The target is a DUF2442 domain-containing protein from Bacillota.

Target sequence: MTGDIVRAQPLEDTILEIEYENGEVRVVNITPFLKGSLFEPLKNDSFFRKVFVNEETGTITWPNGADLCPDVLYMHSVPVSYTQKTGRVHRSSSKTGRVQP

Starting nanobody binder, numbered sequentially along its chain: QVQLQESGGGLVQAGSSLRLACAATGSTSNIRYMGWYRQAPGKQRGMVAIIARGGGALYADSVKGRFTISRDNAKNTVYLQMNSLKPEDTATYYCHAIQILGTRPPRPPDGYWGQGTQVTVSS

Predicted structure:
């Protein structure tokens, strides 16, 4: 359904802005996913804000190894920009040669 | 720097409606998100709804179907239509705006808060 996530930006609370490789920008609330011991540290705001994109997996990750599926994130997200599928772009050339398992 | 001014709060009976408004003034370019948070006594401030410049909106589960957020980008104003109000909606409602400037080097988003407006729903 979706491609890789290429950028993540924490907003207020547990809200993230995420960008997919096709240029779509989505916003999603992470709170529903904070279940289980691996995700418990994300309830701490300073730890939550350490989210980064793991280029090998193509998704958002926290320093303790927690990550979330790009398709699940997309399904729970809403669009941010007016631009949709027509302007497809940008990072298709730049995955640094890495391949997902 | 962005200033936010809320309006529209008040005391109403359960089942009633209210419409909140929040206008942003100052350096208002690139306000990517606007929204509403609320805080009841003894509770943490929590998201009620946020809306992106393009109209995509997120809602807390407790308000879905009853509240509608909308935005007038030309006026830099966000609205919250609150229908079917319940006593548990009683809280101070805070307007929030997130500005993301395309600077070099990039900087974190700037968040701004209003002073809050009281909504009280009597049973």
């Amino acid at each position: 359904m979706t491609g890789d996530i290429v950028r993540a930006q924490p907003l207020e609370d547990t809200i993230l802005e995420i960008e997919y490789e096709n240029g779509e920008v989505r916003v999603v609330n992470i709170t529903p996913f904070l279940k289980g011991s691996l995700f418990e540290p994300l309830k701490n705001d300073s730890f939550f804000r350490k989210v980064f994109v793991n280029e090998e997996t193509g998704t958002i990750t926290w320093p303790n190894g927690a990550d979330l599926c790009p398709d699940v994130l997309y399904m729970h997200s809403v669009p941010v920009s007016y631009t949709q599928k027509t302007g497809r772009v940008h990072r298709s050339s730049s995955k640094t040669g890495r391949v997902q398992p | 720097q962005v200033q936010l001014q809320e309006s529209g709060g008040g005391l109403v009976q359960a089942g009633s409606s209210l419409r909140l408004a929040c206008a942003a003034t100052g350096s208002t370019s690139n306000i990517r998100y606007m929204g509403w948070y609320r805080q009841a006594p003894g509770k943490q401030r929590g998201m009620v709804a946020i809306i992106a410049r393009g109209g995509g909106a997120l809602y807390a589960d407790s308000v879905k179907g009853r509240f509608t957020i909308s935005r007038d980008n030309a006026k830099n104003t966000v609205y919250l239509q609150m229908n079917s109000l319940k006593p548990e909606d009683t809280a101070t409602y805070y307007c929030h705006a997130i500005q993301i400037l395309g600077t070099r080097p990039p900087r974190p988003p700037d968040g701004y808060w209003g002073q809050g407006t009281q909504v009280t729903v009597s049973s």

Every structure and outcome here is inferred from computer predictions of the complex, not measured.

Problem: What happens when Y33L puts a leucine in the binder's CDR1?

Solution: The design comes out far behind the starting sequence in the prediction. Y33 lies against the target's L11, E17, V27 and V80 and hydrogen bonds to E17. Leucine has neither the broad ring nor the hydroxyl, which may explain the drop, but this complex is modelled too uncertainly to read new contacts. The start remains the running best.

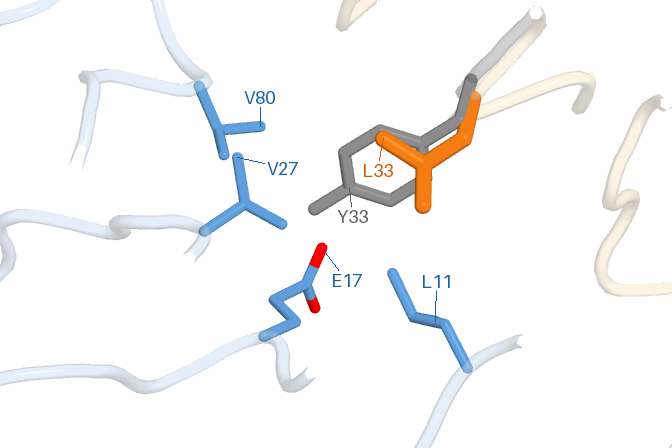
Y33L overlaid on the earlier pose, with the old side chain gray, the new one orange, and target L11, E17, V27 and V80 blue. Here and below, any dashes link polar atoms that lie close in one sampled model; the text follows the consensus of the predictions, so the two can differ.

Problem: How does G111K, in CDR3, fare?

Solution: It comes out ahead and becomes the running best. The glycine has no lasting contact, whereas lysine forms a salt bridge with the target's E12 and a hydrogen bond to its backbone at L11. These gains appear to outweigh the cost of bringing a positive charge near target R49.

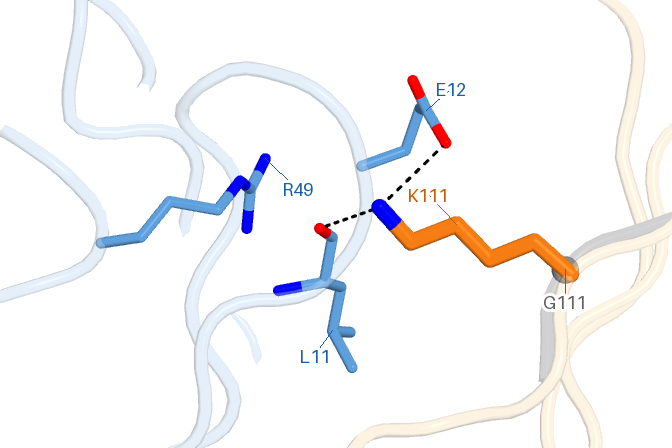
G111K with the target's L11, E12 and R49.

Problem: What does G56R+P108V do across CDR2 and CDR3?

Solution: The prediction puts it far behind, and neither change is kept. G56 only grazes the target's V78 and P79, while arginine rests against P79 and V80. Binder position 108 stays out of steady contact, and the binder's R107 gains a backbone hydrogen bond to target Q9. These added contacts do not explain the loss.

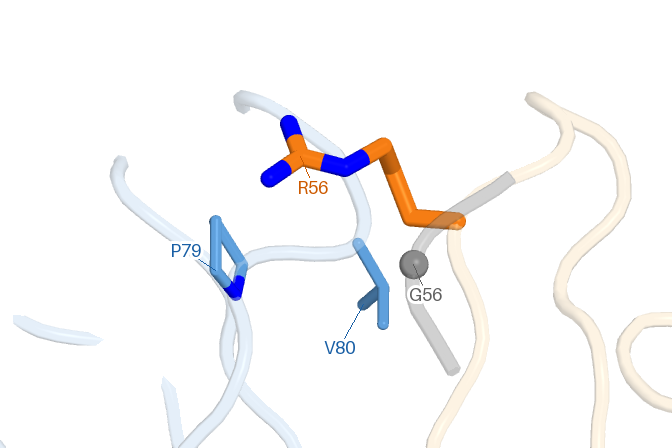
G56R beside the target's P79 and V80.

Problem: Does P106V, in CDR3, make a difference?

Solution: This design finishes about level with the running best, which stays as it is. Neither proline nor valine makes a lasting contact with the target here, consistent with a change that has little effect.

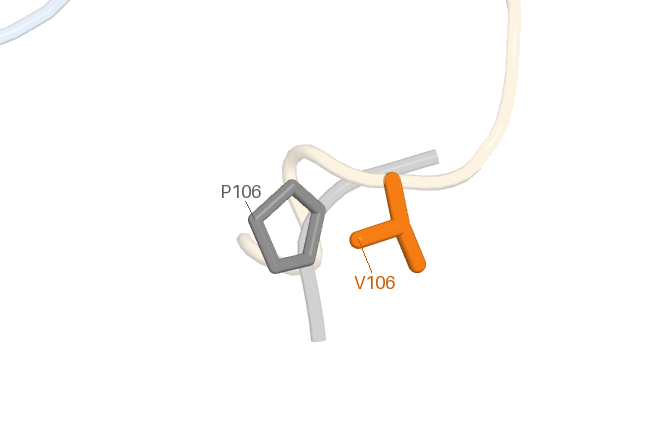
P106V, with no target residue near enough to draw.

Problem: What if a CDR2 change joins it, giving R53I+P106V?

Solution: The pair comes out ahead, and both changes enter the running best. R53 has no steady partner, while isoleucine brushes the target's V80. V106 still makes no regular contact, and the binder's R32 settles against target E17. Since P106V alone made little difference, R53I is the likely contributor, perhaps because a nonpolar side chain suits the neighborhood of V80.

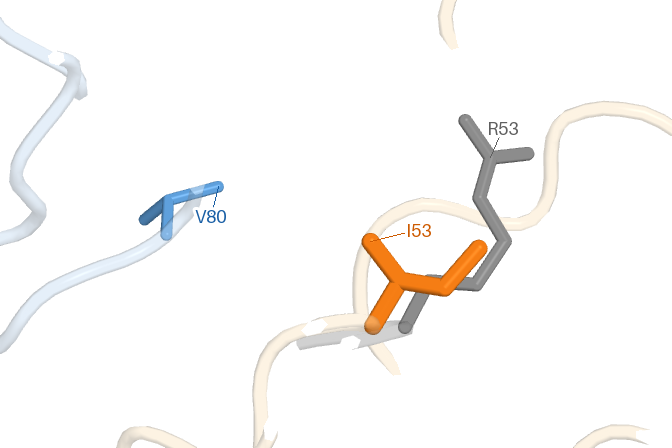
R53I near the target's V80.

Problem: How does Y33I+A52F, spanning CDR1 and CDR2, compare?

Solution: It falls far behind and is dropped. Isoleucine cannot make Y33's hydrogen bond to target E17, and phenylalanine needs much more room than the alanine lying against target V80. Either could be responsible, but the prediction offers no reliable placement of the binder to check.

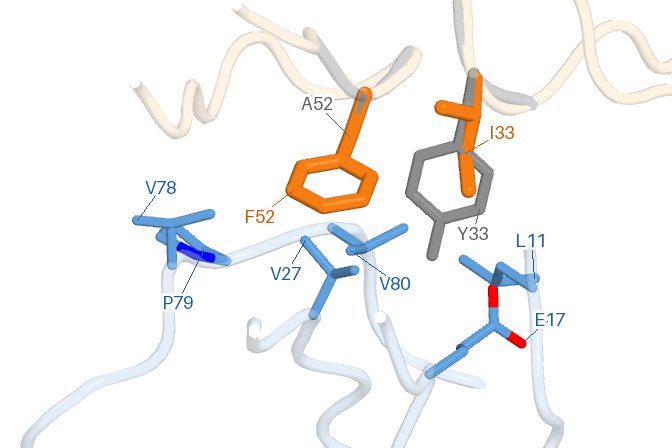
Y33I+A52F overlaid on the earlier pose, with target L11, E17, V27, V78, P79 and V80.

Problem: What about smaller side chains in those loops, with Y33T+G56A?

Solution: This design comes out behind the running best. Threonine retains only a glancing contact with target V27 and loses the bond to E17. Alanine sits more closely against the target's V78 and P79 than glycine does, and the binder's M47 meets target I15. Those gains probably cannot replace the tyrosine, though the changes are not tested separately.

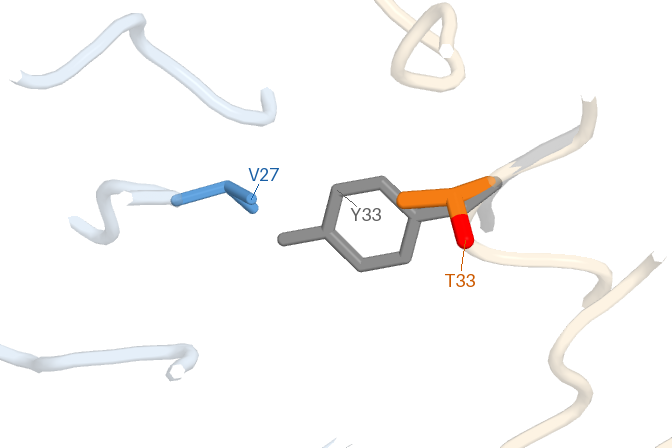
Y33T with target V27, the old binder overlaid on the new pose.

Problem: Where does Y33N+A57V, again in CDR1 and CDR2, land?

Solution: It lands far behind in the prediction. Asparagine can form hydrogen bonds, but it seems too short to reach target E17 and only skims L11 and V27. The binder's R32 also loses its packing against E17. At position 57, valine grazes target V78 just as alanine does, so the visible losses cluster in CDR1.

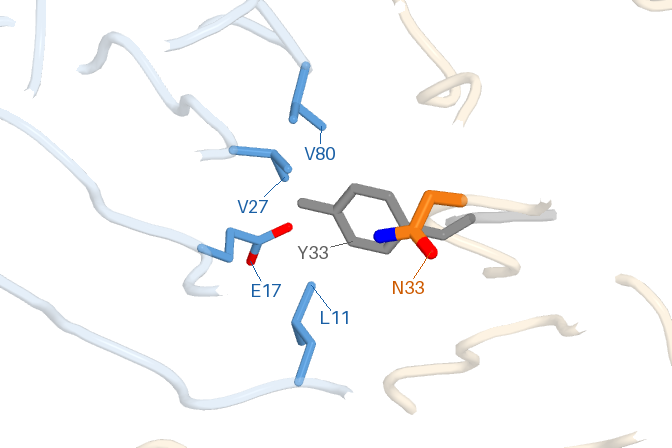
Y33N among the target's L11, E17, V27 and V80.

Problem: What does A52L do in CDR2?

Solution: This single change puts the design far behind. Alanine contacts the target's V80, and leucine extends to V27 and V78 as well. However, the binder's Y33 loses both its hydrogen bond to E17 and its contact with V80. The likely lesson is that extra hydrophobic bulk can displace a more valuable neighbor.

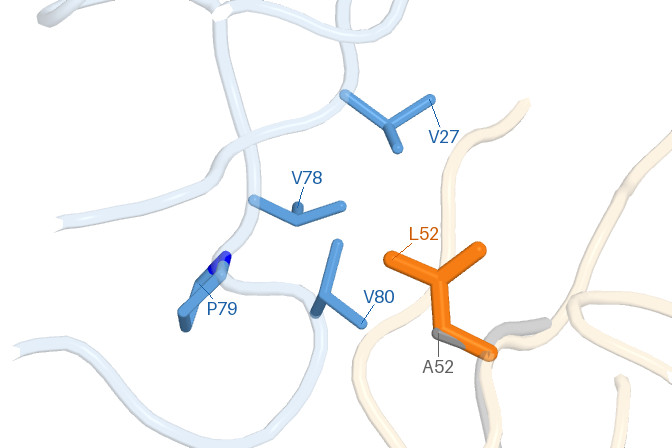
A52L with target V27, V78, P79 and V80, the old binder overlaid on the new pose.

Problem: How does I53M+P109T, in CDR2 and CDR3, perform?

Solution: The prediction is roughly a tie, so neither change is adopted. Methionine brushes target V80 much as isoleucine does, while threonine gives up P109's contact with target Q9. The binder's V106 takes over at Q9, adding a backbone hydrogen bond, and its G56 bonds backbone to backbone with target P79. With binder R32 no longer lying against E17, gains and losses may cancel.

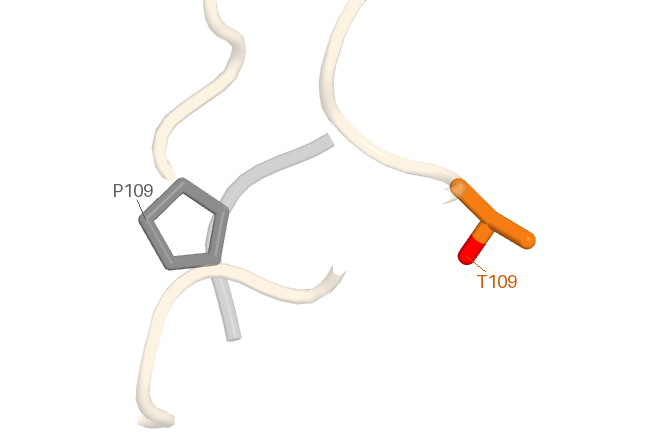
P109T, with the old binder overlaid on the new pose and no target residue near enough to draw.

Problem: What follows from L58Y, an aromatic change in CDR2?

Solution: The design trails far behind the running best. L58 nestles against the target's V27, V28 and V78. Tyrosine keeps V27 and V78 but trades V28 for N29, and the binder's R32 loses its packing with target E17 and V80. This patch of valines appears to suit leucine better than a longer ring with a polar tip.

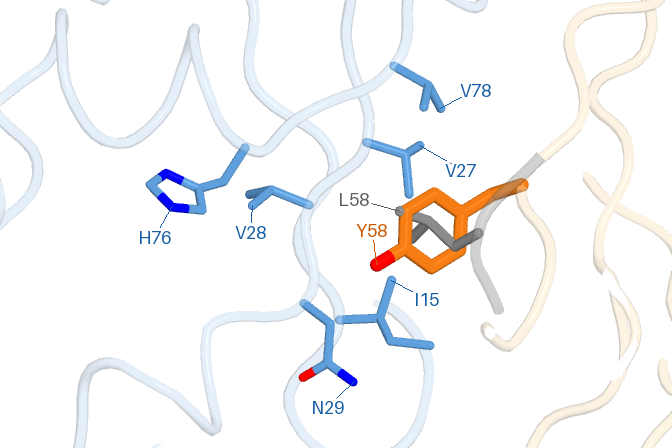
L58Y with the target's I15, V27, V28, N29, H76 and V78.

Problem: What happens when G56D+A57K places opposite charges side by side in CDR2?

Solution: It comes out far behind. Unlike the lightly touching glycine, aspartate presses against the target's P79 and V80 and hydrogen bonds to the S81 backbone. Lysine, like alanine, only skims V78. The binder shifts, so that its R32 leaves its packing with target E17 and V80 for Y82, its L58 loses V27, and its M47 gains I15. The new contacts may come at the expense of the overall fit.

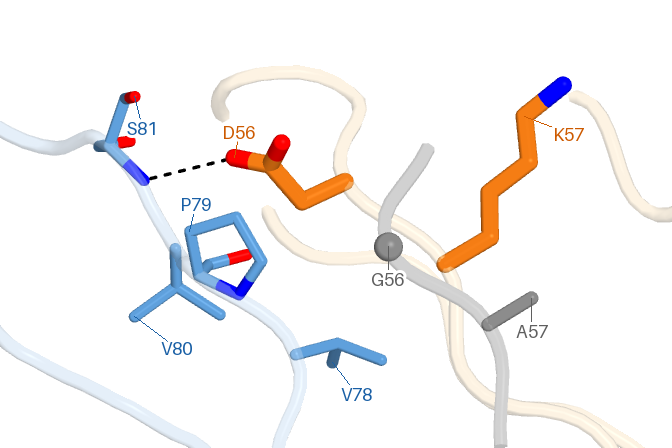
G56D+A57K beside the target's V78, P79, V80 and S81.

Problem: Does G54S+P109I, in CDR2 and CDR3, move the prediction?

Solution: It stays about even, and the running best is unchanged. Serine turns a faint contact with target V80 into a hydrogen bond to its backbone, while isoleucine exchanges proline's closer fit at target Q9 for light touches along Q9, P10 and L11. The binder's M47 meets I15, and its R107 makes a backbone hydrogen bond to Q9 but approaches the similarly charged target R7. Binder R32 loses packing with E17 and V80, in what looks like an even trade.

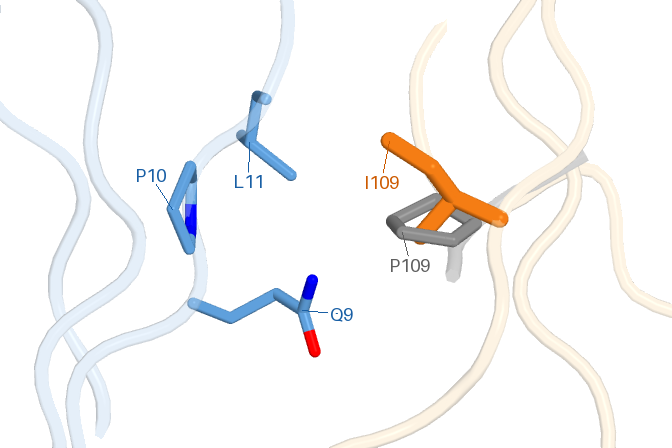
P109I alongside the target's Q9, P10 and L11.

Problem: How does Y33L fare on the current running best?

Solution: It comes out behind, this time with a readable pose. Leucine contacts target V27 but gives up L11, V80 and the hydrogen bond to E17. The binder's R32 also loses its packing with E17, although its P109 reaches L11. Hydrophobic character alone does not seem to be enough at position 33.

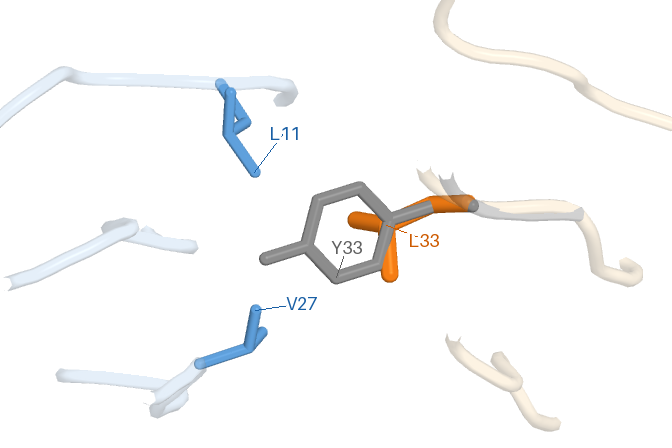
Y33L with target L11 and V27, the old binder overlaid on the new pose.

Problem: What about Y33H+I98M, in CDR1 and CDR3?

Solution: The prediction leaves this pair far behind. Histidine keeps the hydrogen bond to target E17 and the contacts with L11 and V80, but lacks tyrosine's packing against V27 and E17. Methionine meets target L11 as isoleucine does. The smaller ring, the more flexible methionine or both could be responsible, and preserving the hydrogen bond does not rescue the design.

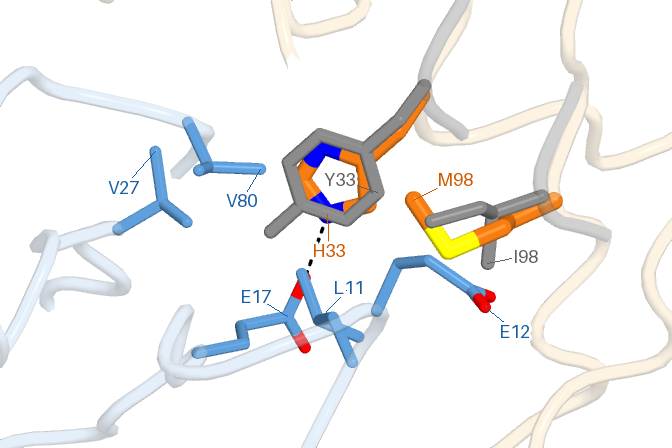
Y33H+I98M with the target's L11, E12, E17, V27 and V80.

Problem: Where does G56L+I98Y, in CDR2 and CDR3, finish?

Solution: It finishes far behind, with no dependable model of the complex. In the running best, G56 lies lightly beside the target's V78 and P79, and I98 rests on target L11. Both replacements are larger, so crowding is plausible, but there are no new contacts to confirm it.

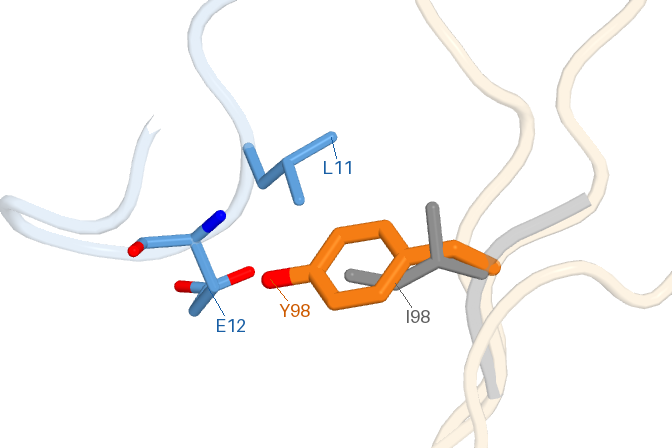
I98Y overlaid on the earlier pose, with target L11 and E12.

Problem: How does A57F+I98L do in the same loops?

Solution: This design also comes out far behind. Phenylalanine only grazes target V78, as alanine does, and leucine preserves the contact with target L11. Elsewhere, the binder's R32 and Y33 both lose target V80, and R32 loses its packing with E17, while binder M47 gains I15. The harm seems indirect and cannot be assigned to either change.

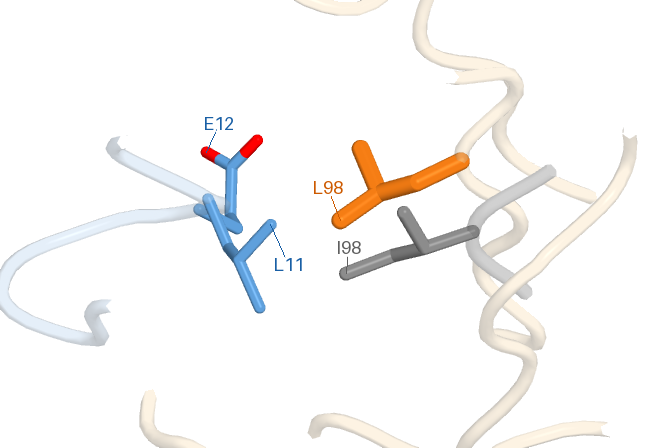
I98L beside the target's L11 and E12.

Problem: What results from A52L+I100L, in CDR2 and CDR3?

Solution: The pair falls far behind the running best. L52 again spreads across the target's V27, V78 and V80, and the binder's Y33 again loses its bond to E17, this time along with V27. Binder R32 loses packing with E17 too. Position 100 keeps a faint touch on E17 but none on L11. Given its showing alone, A52L is probably enough to explain the drop.

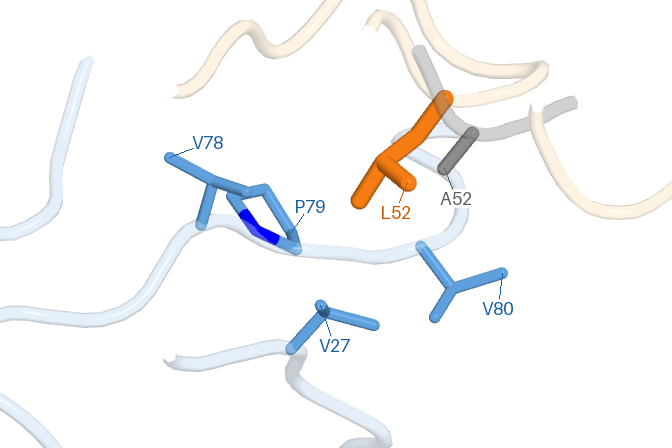
A52L among the target's V27, V78, P79 and V80.

Problem: What does T103R+P109A do within CDR3?

Solution: It comes out ahead in the prediction and becomes the running best. T103 has no steady partner, but arginine forms a salt bridge with the target's E19 and lies against its R7 despite their like charges. Alanine gives up P109's contact with target Q9, where the binder's V106 now rests and makes a backbone hydrogen bond. Binder R32 loses packing with E17 but retains their salt bridge. The new charge pair is an appealing explanation, though neither change is tested alone.

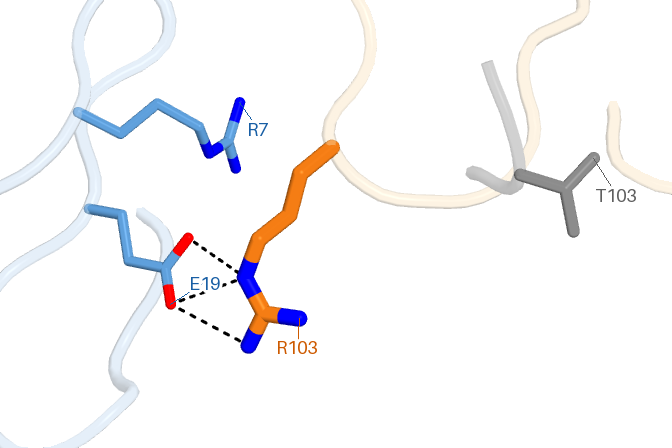
T103R with target R7 and E19, the old binder overlaid on the new pose.

The best design overall carries R53I+T103R+P106V+P109A+G111K. It comes out far ahead of the start, with a confidently predicted interface.

Final sequence: QVQLQESGGGLVQAGSSLRLACAATGSTSNIRYMGWYRQAPGKQRGMVAIIAIGGGALYADSVKGRFTISRDNAKNTVYLQMNSLKPEDTATYYCHAIQILGRRPVRPADKYWGQGTQVTVSS

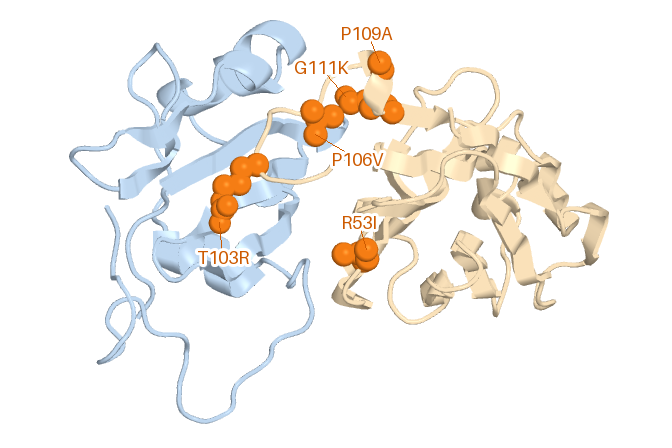
The whole final complex, with the target pale blue, the binder pale orange, and side chains that differ from the start as orange spheres.

Against this target, the predictions favor a binder built around tyrosine at position 33, whose ring covers the target's L11, V27 and V80 while its hydroxyl bonds to E17. Next to it, the binder's R32 supplies a salt bridge to E17. They also favor a small alanine at 52 and leucine at 58, facing the target's valines. The binder's I50 and I98 cover target I15 and L11 respectively, and its Y37, H96 and W113 surround target E12.

Around that core, the favored designs have long, positively charged side chains in CDR3: lysine at 111 for target E12 and, less certainly, arginine at 103 for target E19. A nonpolar residue seems to suit position 53, and valine at 106 can engage target Q9, while position 109 appears tolerant.

The changes to avoid are replacing Y33, enlarging A52 and putting tyrosine at 58. Designs that alter G56, A57 or I98 also all come out behind, though always with another change alongside. Above all, the predictions favor added contacts that leave the fit around the binder's Y33 undisturbed.